A binder for this site on a phage tail assembly protein from Rhizobium has to cover a largely helical surface where greasy side chains lie among acidic and basic ones. It must bury the first kind without stranding the charges of the second. The binder here is a nanobody, with residues numbered sequentially along each chain rather than by an antibody scheme. All structures and changes in binding are computational predictions, not laboratory observations.

Target: MTEVVRLTLSKPVTHNEIAYSDLTFREATVGDFMAGDQFKGEISQNVAVLSAISDVPIPAFKKICAADYRRILDATKDILGNA

Starting nanobody: QVQLQESGGGLVQAGGSLRLSCAASGSIYSLLVGGWYRQAPGKEREFVAGIIKKGGTKYADSVKGRFTISRDNAKNTVYLQMNSLKPEDTAVYYCAVWVLEPVPGNPNRLRMKFYWGQGTQVTVSS

A model of the two together, with the target as the first chain:
Amino acid sequence: MTEVVRLTLSKPVTHNEIAYSDLTFREATVGDFMAGDQFKGEISQNVAVLSAISDVPIPAFKKICAADYRRILDATKDILGNA
Amino acid sequence: QVQLQESGGGLVQAGGSLRLSCAASGSIYSLLVGGWYRQAPGKEREFVAGIIKKGGTKYADSVKGRFTISRDNAKNTVYLQMNSLKPEDTAVYYCAVWVLEPVPGNPNRLRMKFYWGQGTQVTVSS
């Protein structure tokens, strides 16, 4: 069974009339990290990686509040390839 | 802050071998991904190989079967074993890492950050 992390946003976000509240993050591959390499800036690079492993589009991910973003990083640290 | 120390480049005859090393030092919670890119004169920087902590790898098609990426998690070091080298492998090779590190000034928080090495020259003569 592939390890996943599920996280419910404290403040759901909406993009293109799709609401994002319950997110699922899968284990990251090298290819997922490569999605972030082409962006400039720490936040853009991080959002690109997390977007790739969650199927949450980057514009929606950018609307996630800072507190939820920190919760996502803490919850996903083990599946970002560092186990 | 994280610093990358690359080593192992140099001049080698076609068919020969080199082993590149990239040691990450500094305040590191975890080295998430280590990898190598290369840039030949007049060309764009291109991906060569990458490895995640659990050992999953990815290689550019041009190096599959000849190059092997590995890592030593205790030393936060990534290695690239380059065998059967060809003149077209001549390039500057850049270590690249994604790390999970403490936020400066707030060590109870972690951030994910990407770092480039300064590059090491690999020259393969015919």
């Amino acid at each position: 069974m592939t390890e996943v992390v599920r996280l419910t946003l404290s403040k759901p976000v909406t993009h293109n009339e799709i609401a994002y509240s319950d997110l699922t993050f899968r284990e990251a591959t090298v290819g997922d990290f490569m999605a972030g390499d082409q962006f400039k800036g720490e936040i853009s690079q991080n959002v690109a990686v997390l977007s790739a492993i969650s199927d949450v589009p980057i514009p929606a991910f950018k609307k996630i509040c800072a507190a939820d973003y920190r919760r996502i990083l803490d919850a996903t640290k083990d599946i970002l390839g560092n186990a | 802050q994280v610093q990358l120390q690359e080593s192992g480049g140099g001049l080698v005859q076609a068919g020969g071998s080199l082993r590149l090393s990239c040691a990450a030092s500094g305040s590191i919670y975890s080295l998430l991904v280590g990898g190598w890119y290369r840039q030949a004169p007049g060309k764009e920087r291109e991906f060569v190989a990458g490895i995640i902590k659990k050992g999953g790898t990815k290689y550019a098609d041009s190096v599959k079967g000849r190059f092997t990426i590995s890592r030593d998690n205790a030393k936060n070091t990534v290695y690239l074993q380059m065998n059967s080298l060809k003149p077209e492998d001549t390039a500057v090779y850049y270590c690249a890492v994604w790390v999970l590190e403490p936020v400066p000034g707030n060590p109870n928080r972690l951030r994910m950050k990407f770092y480039w090495g300064q590059g090491t020259q690999v020259t393969v003569s015919s």

Each mutant is made from the running best, initially the starting nanobody, and compared with it. Residues belong to the binder unless marked as the target's.

## Mutant 1: G50E

G50 in CDR2 only grazes target V30. The calculation disfavors glutamate here and finds no reliable pose. A long acidic side chain probably fits poorly against this nonpolar patch.

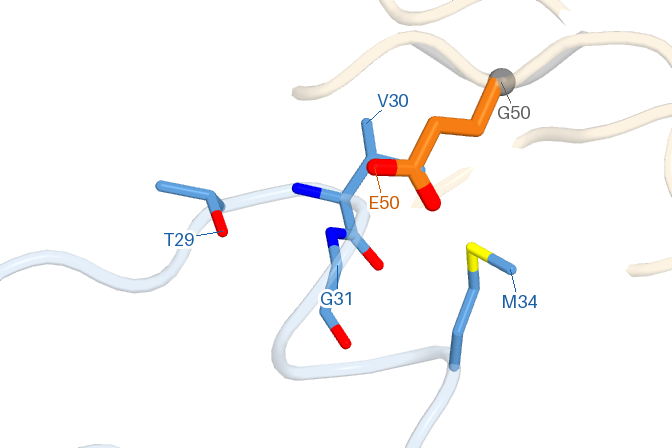
G50E overlaid on the earlier pose near target V30 and M34, with the old side chain gray, the new one orange and target residues blue. Each close-up shows one of several predicted models, with close polar atoms joined by dashes; some don't hold up in repeat predictions, and the text doesn't count them.

## Mutant 2: G56H

G56, also in CDR2, lies at the edge of target V30. The calculation is indifferent to the swap, and the running best stays. Histidine makes no more contact than glycine, while K53 slips off target G81.

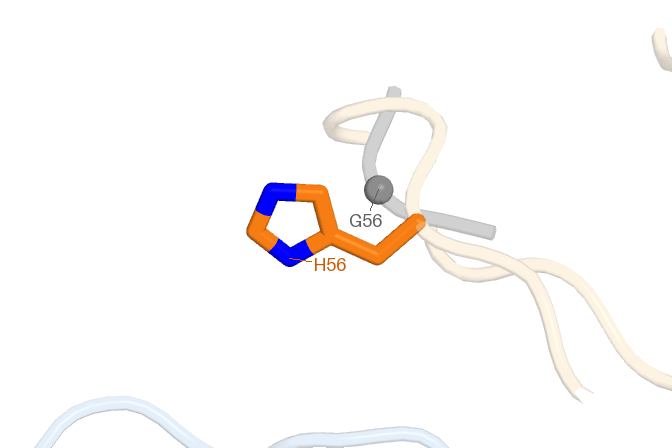
G56H, with no target residue close enough to draw.

## Mutant 3: G56F+W98L+K113Q

G56 brushes target V30. In CDR3, W98 rests on target F33, G36, Q45 and V49, and K113 skims target E42. The combination is disfavored, with no dependable pose. Losing the broad tryptophan ring is a plausible cause, though the swaps cannot be separated.

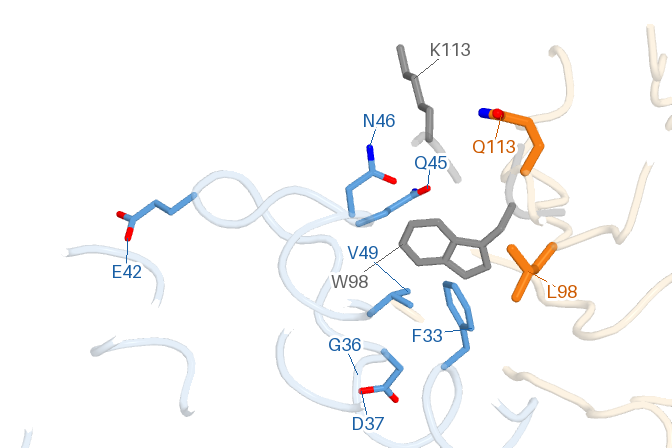
W98L+K113Q with target F33, E42, Q45 and V49.

## Mutant 4: G50R

Arginine replaces the glycine that grazes target V30. The calculation disfavors it and cannot place the binder confidently. Reversing glutamate's charge does not help, which suggests that the sign is not the issue.

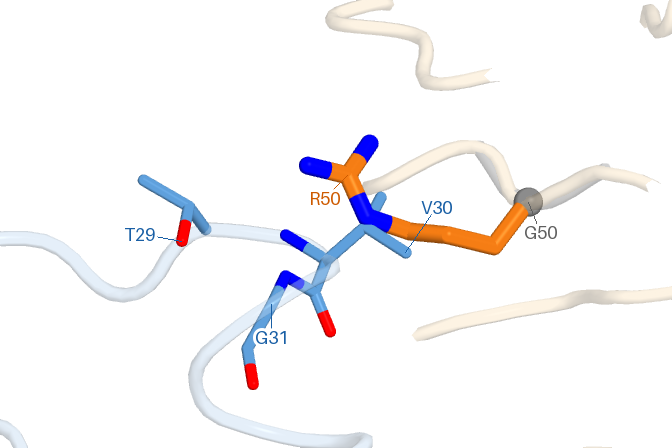
G50R overlaid on the earlier pose, near target T29, V30 and G31.

## Mutant 5: G50K

The same glycine beside target V30 becomes lysine. This mutant is disfavored and lacks a convincing pose. Glutamate, arginine and lysine are all long and charged, so crowding or the cost of burying a charge could explain them all.

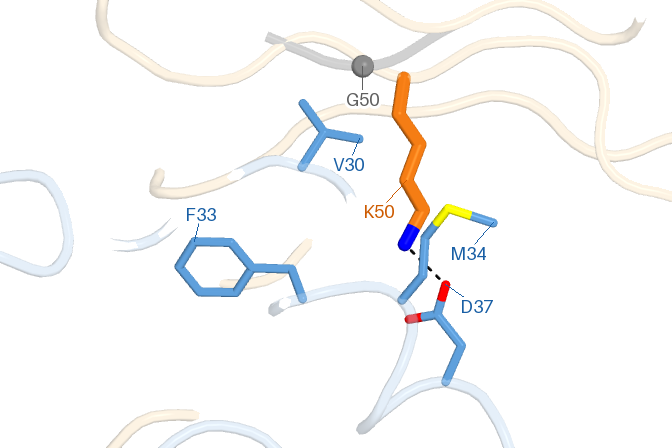
G50K with target V30, F33, M34 and D37.

## Mutant 6: V33Y+I51L+L100F

V33 in CDR1 sits against target F33, I51 in CDR2 hardly reaches target V30, and L100 in CDR3 leans on target K77. The calculation strongly favors the set, which becomes the running best.

Y33 keeps target F33, L51 stays marginal, and F100 adds target L80. Nearby, I52 gains target F33, W98 gains target N46 and framework Y37 settles against target D37, although F47 leaves target V30. The larger rings may fill the interface better, but no single swap can take the credit.

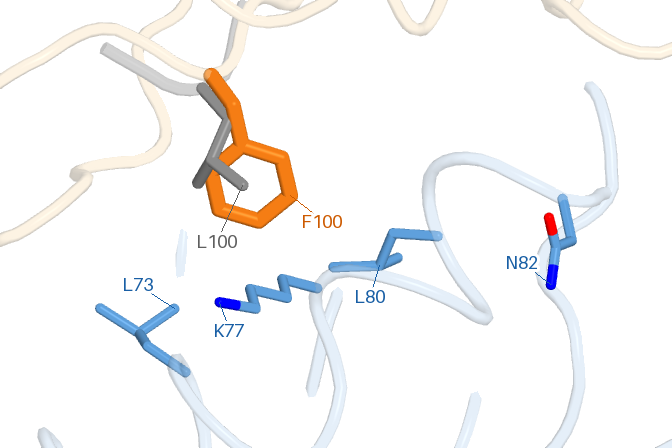
L100F with target L73, K77, L80 and N82.

## Mutant 7: Y33I+K53S+M112F

Y33 contacts target F33, and K53 in CDR2 contacts target G81. M112 in CDR3 lies on target N46 and V49, with a backbone hydrogen bond to that asparagine. The mutant is strongly disfavored, and no trustworthy pose emerges. Removing the tyrosine ring or forcing a rigid ring into methionine's place could each be responsible.

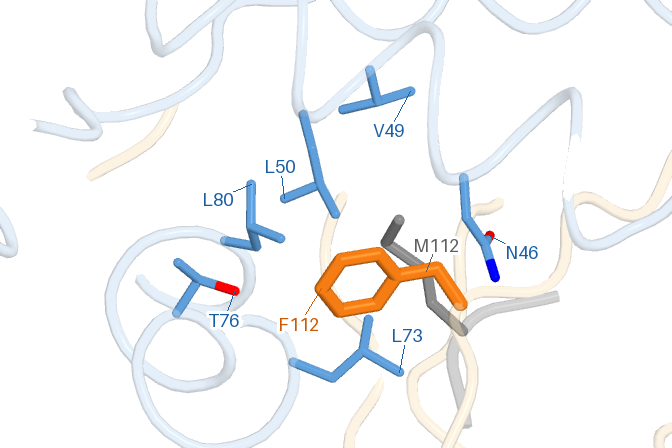
M112F with target N46, V49, L73 and L80.

## Mutant 8: L110F

L110 in CDR3 makes only glancing contact with target K77. Phenylalanine is favored by the calculation and joins the running best. Its ring spreads over target L73, D74 and K77, probably covering helix surface that leucine leaves open. Y33 also gains target M34, and K53 trades its contact with target G81 for a hydrogen bond to the backbone of target A83.

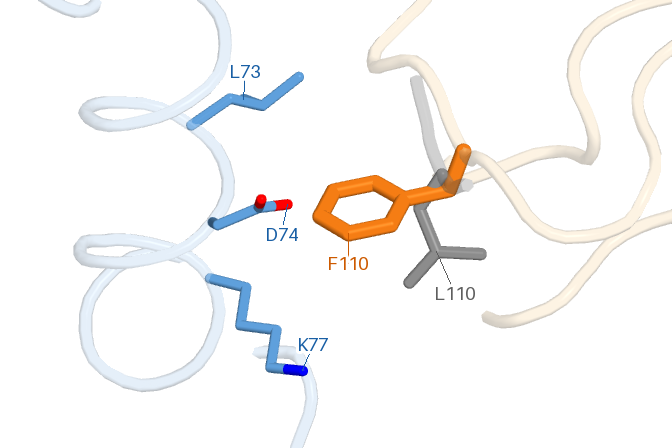
L110F with target L73, D74 and K77.

## Mutant 9: Y33R

Y33 now lies against target F33 and M34. The calculation strongly disfavors arginine and yields no reliable pose. The likely cost is putting a charge where an aromatic ring meets hydrophobic side chains.

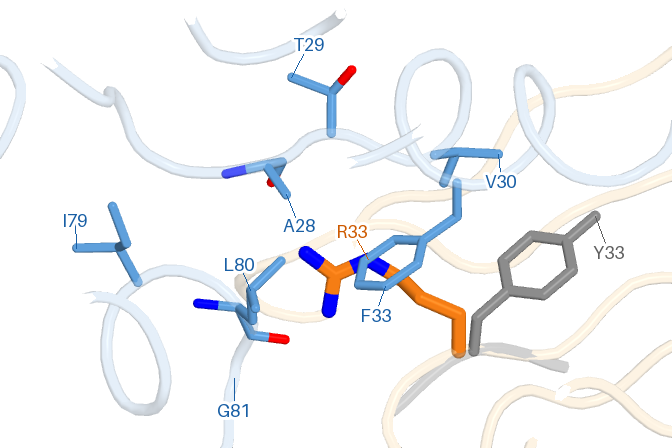
Y33R overlaid on the earlier pose, near target V30, F33 and L80.

## Mutant 10: F100H

F100 touches target K77, L80 and N82. Histidine is favored, giving a new running best. H100 keeps only target K77, while K54 picks up target N82 and K58 loses target M34. A smaller, more polar ring may suit this partly polar spot, but the contacts alone do not explain the gain.

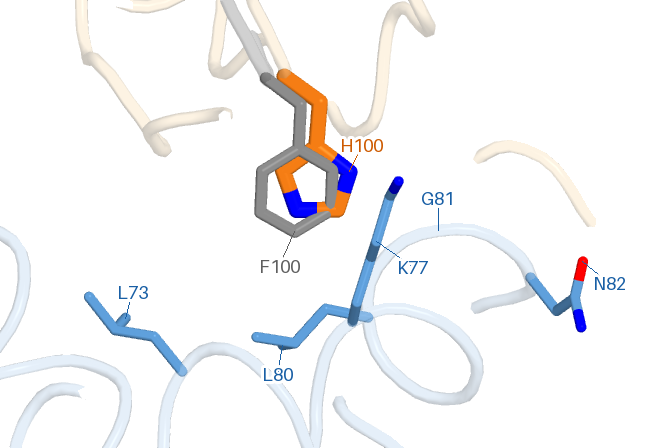
F100H with target K77, L80 and N82.

## Mutant 11: I52N

I52 in CDR2 nestles among target T29, V30, F33 and A83. Asparagine is heavily disfavored. It still touches target V30 and F33 and hydrogen-bonds to the backbone of target A28, but loses target T29 and A83, and F110 loosens its hold. The new bond apparently cannot replace the hydrophobic packing.

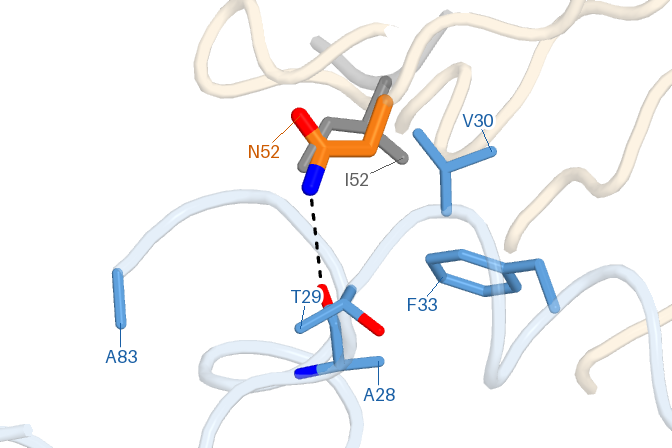
I52N with target A28, T29, V30, F33 and A83.

## Mutant 12: W98Y+R109L+F114L

In CDR3, W98 covers target F33, Q45, N46 and V49 and hydrogen-bonds to the backbone of target F33. R109 lies against the like-charged target R70, and F114 rests on target D37 and Q45. The calculation strongly disfavors this combination.

Y98 loses target N46 and shifts its hydrogen bond to the backbone of target Q45. L109 makes no lasting contact, and L114 keeps phenylalanine's partners. Smaller side chains may underfill the interface, but the blame cannot be divided from this mutant alone.

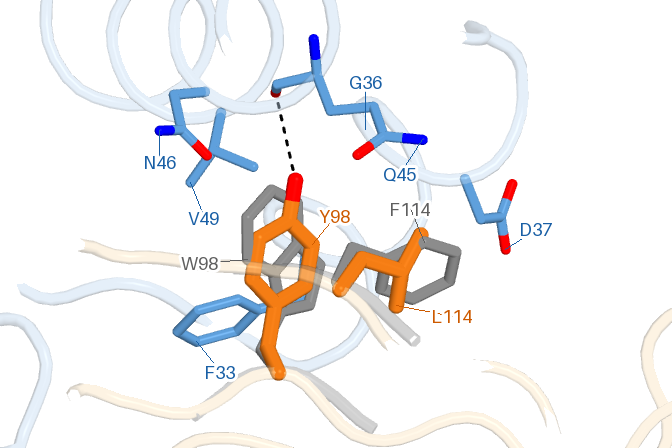
W98Y+F114L with target F33, D37, Q45, N46 and V49.

## Mutant 13: L32Y+F110W+F114L

L32 in CDR1 touches target F33 and G81, and F114 touches target D37 and Q45. F110 covers target L73, D74 and K77, with a backbone hydrogen bond to target R70. Together the swaps are strongly disfavored.

Y32 adds target L80 and bonds to the backbone of target K77, which H100 no longer touches. W110 bonds to target D74 but loses the bond to target R70, and L114 keeps the same neighbors. The bulkier rings may compete for room around target K77.

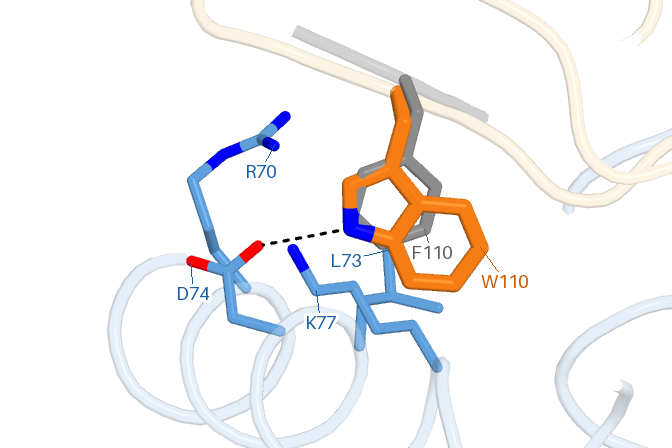
F110W with target R70, L73, D74 and K77.

## Mutant 14: F110Y

This swap adds only a hydroxyl to the ring lying on target L73, D74 and K77. It is strongly disfavored by the calculation. Y110 retains just target K77 and loses the backbone bond to target R70, suggesting that the hydroxyl pushes the ring out of a close fit.

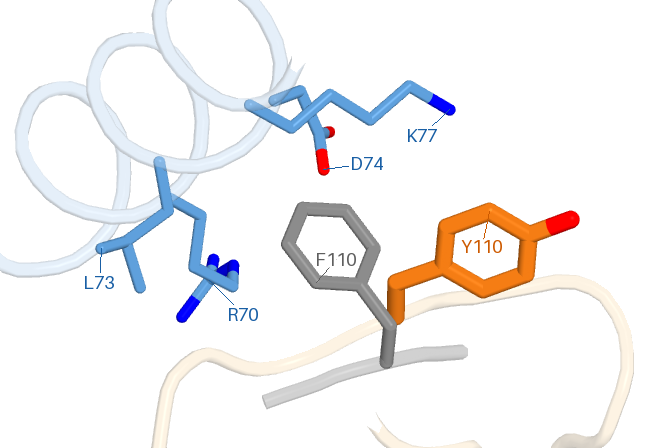
F110Y with target R70, L73, D74 and K77.

## Mutant 15: F114L

F114, on target D37 and Q45, now changes alone. The calculation disfavors leucine, though less than it does mutants 12 and 13, so their other swaps probably add to the cost. L114 touches the same residues, perhaps less fully than a flat ring, and Y33 shifts from target M34 to target V30.

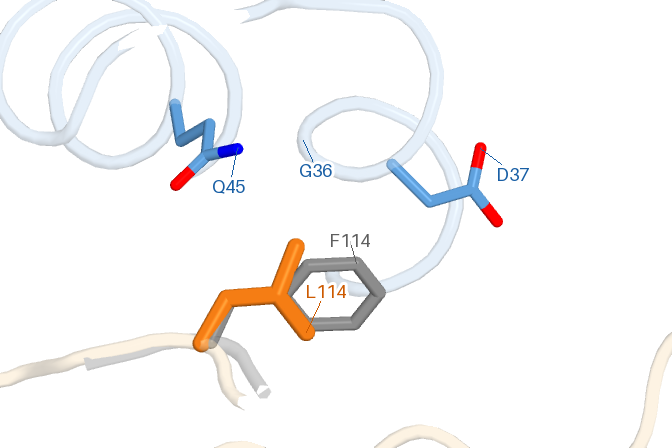
F114L with target G36, D37 and Q45.

## Mutant 16: R109L

R109 sits against target R70, positive charge beside positive charge. Leucine is neither favored nor disfavored and is not carried forward. It scarcely reaches target R70, so relieved repulsion may offset lost contact. This makes W98Y the likelier source of the extra cost in mutant 12.

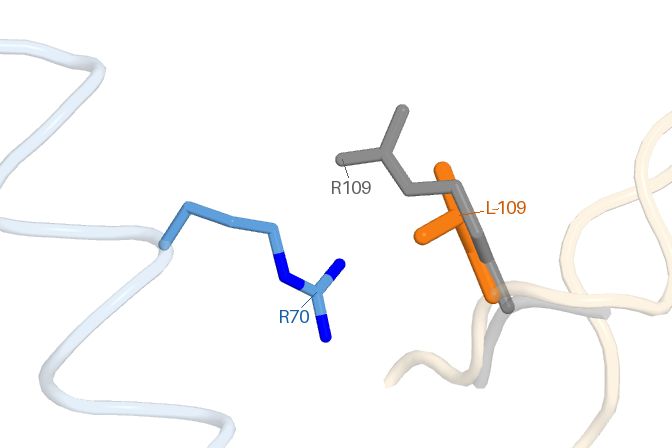
R109L with target R70.

## Mutant 17: G56T

G56 has only a fleeting contact with target V30. Threonine is disfavored, even though it now packs against that valine; K54 meanwhile loses target N82. Since histidine is tolerated, size alone is an unlikely cause, and threonine's branching near the backbone may strain the loop.

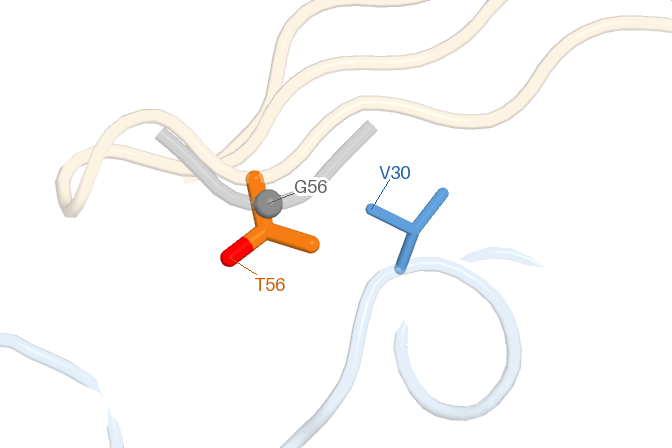
G56T with target V30.

## Mutant 18: S30R+L32Y+F114Y

S30 in CDR1 skims target G81, L32 contacts target F33 and G81, and F114 lies on target D37 and Q45. The calculation strongly disfavors the trio.

R30 forms a salt bridge with target D78, Y32 bonds to the backbone of target K77, and Y114 bonds to target D37. However, Y33 loses target M34, and F110 loses target R70 and D74. The new polar links seem to come at the expense of existing packing, with no one swap clearly responsible.

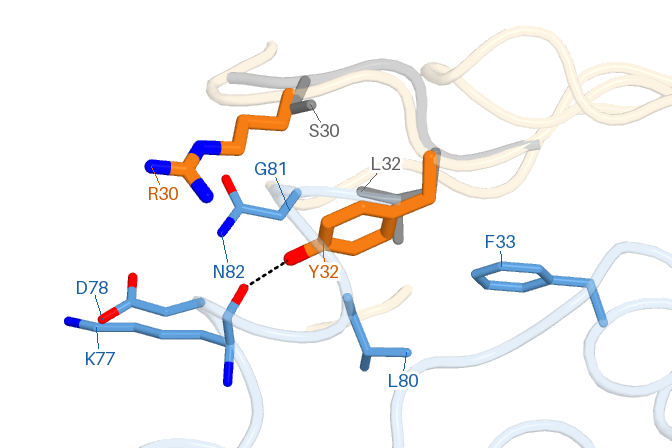
S30R+L32Y with target F33, K77, D78 and G81.

## Mutant 19: F114W

Tryptophan replaces the phenylalanine on target D37 and Q45. It is strongly disfavored, leaving no credible pose. With leucine also disfavored, this space seems sized for a single flat ring.

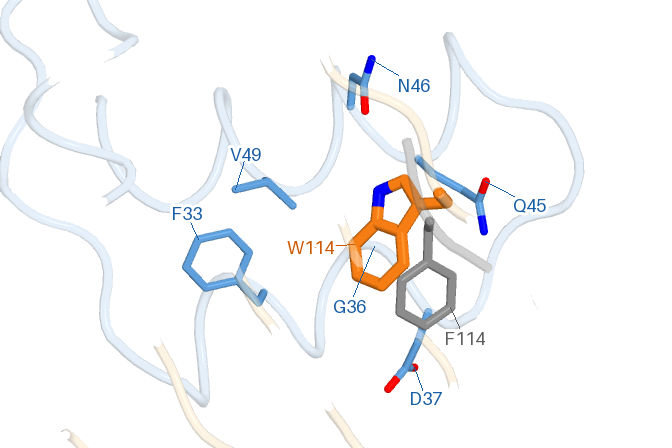
F114W with target F33, D37, Q45 and N46.

## What the predictions favor

The overall best is mutant 10, which carries V33Y+I51L+L100H+L110F relative to the start. It is strongly favored over the starting nanobody and has a confidently predicted interface.

Final nanobody: QVQLQESGGGLVQAGGSLRLSCAASGSIYSLLYGGWYRQAPGKEREFVAGLIKKGGTKYADSVKGRFTISRDNAKNTVYLQMNSLKPEDTAVYYCAVWVHEPVPGNPNRFRMKFYWGQGTQVTVSS

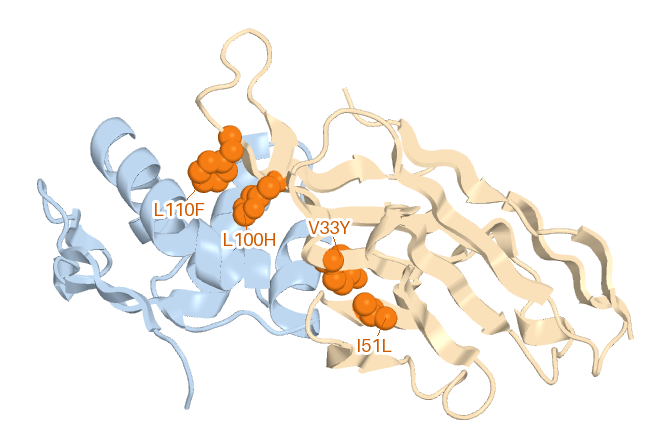
The final complex, with the target pale blue, the binder pale orange and side chains that differ from the start as orange spheres.

The predictions favor hydrophobic cover for target V30, F33, M34 and V49, supplied by Y33, I52, W98 and M112, although the last two are never swapped alone. Phenylalanine is preferred at binder position 110, against target L73, D74 and K77, and at position 114, against target D37 and Q45. Histidine beats phenylalanine at position 100. The modelled interface also keeps salt bridges from K54 to target E27 and from R111 to target E42, and a hydrogen bond from Y37 to target D37, none of them tested directly.

The calculation argues against long charged residues at binder position 50, arginine at 33, asparagine at 52, threonine at 56, tyrosine at 110, and leucine or tryptophan at 114. Histidine at 56 and leucine at 109 make little difference. Above all, it favors preserving close nonpolar packing over trading it for extra hydrogen bonds or salt bridges.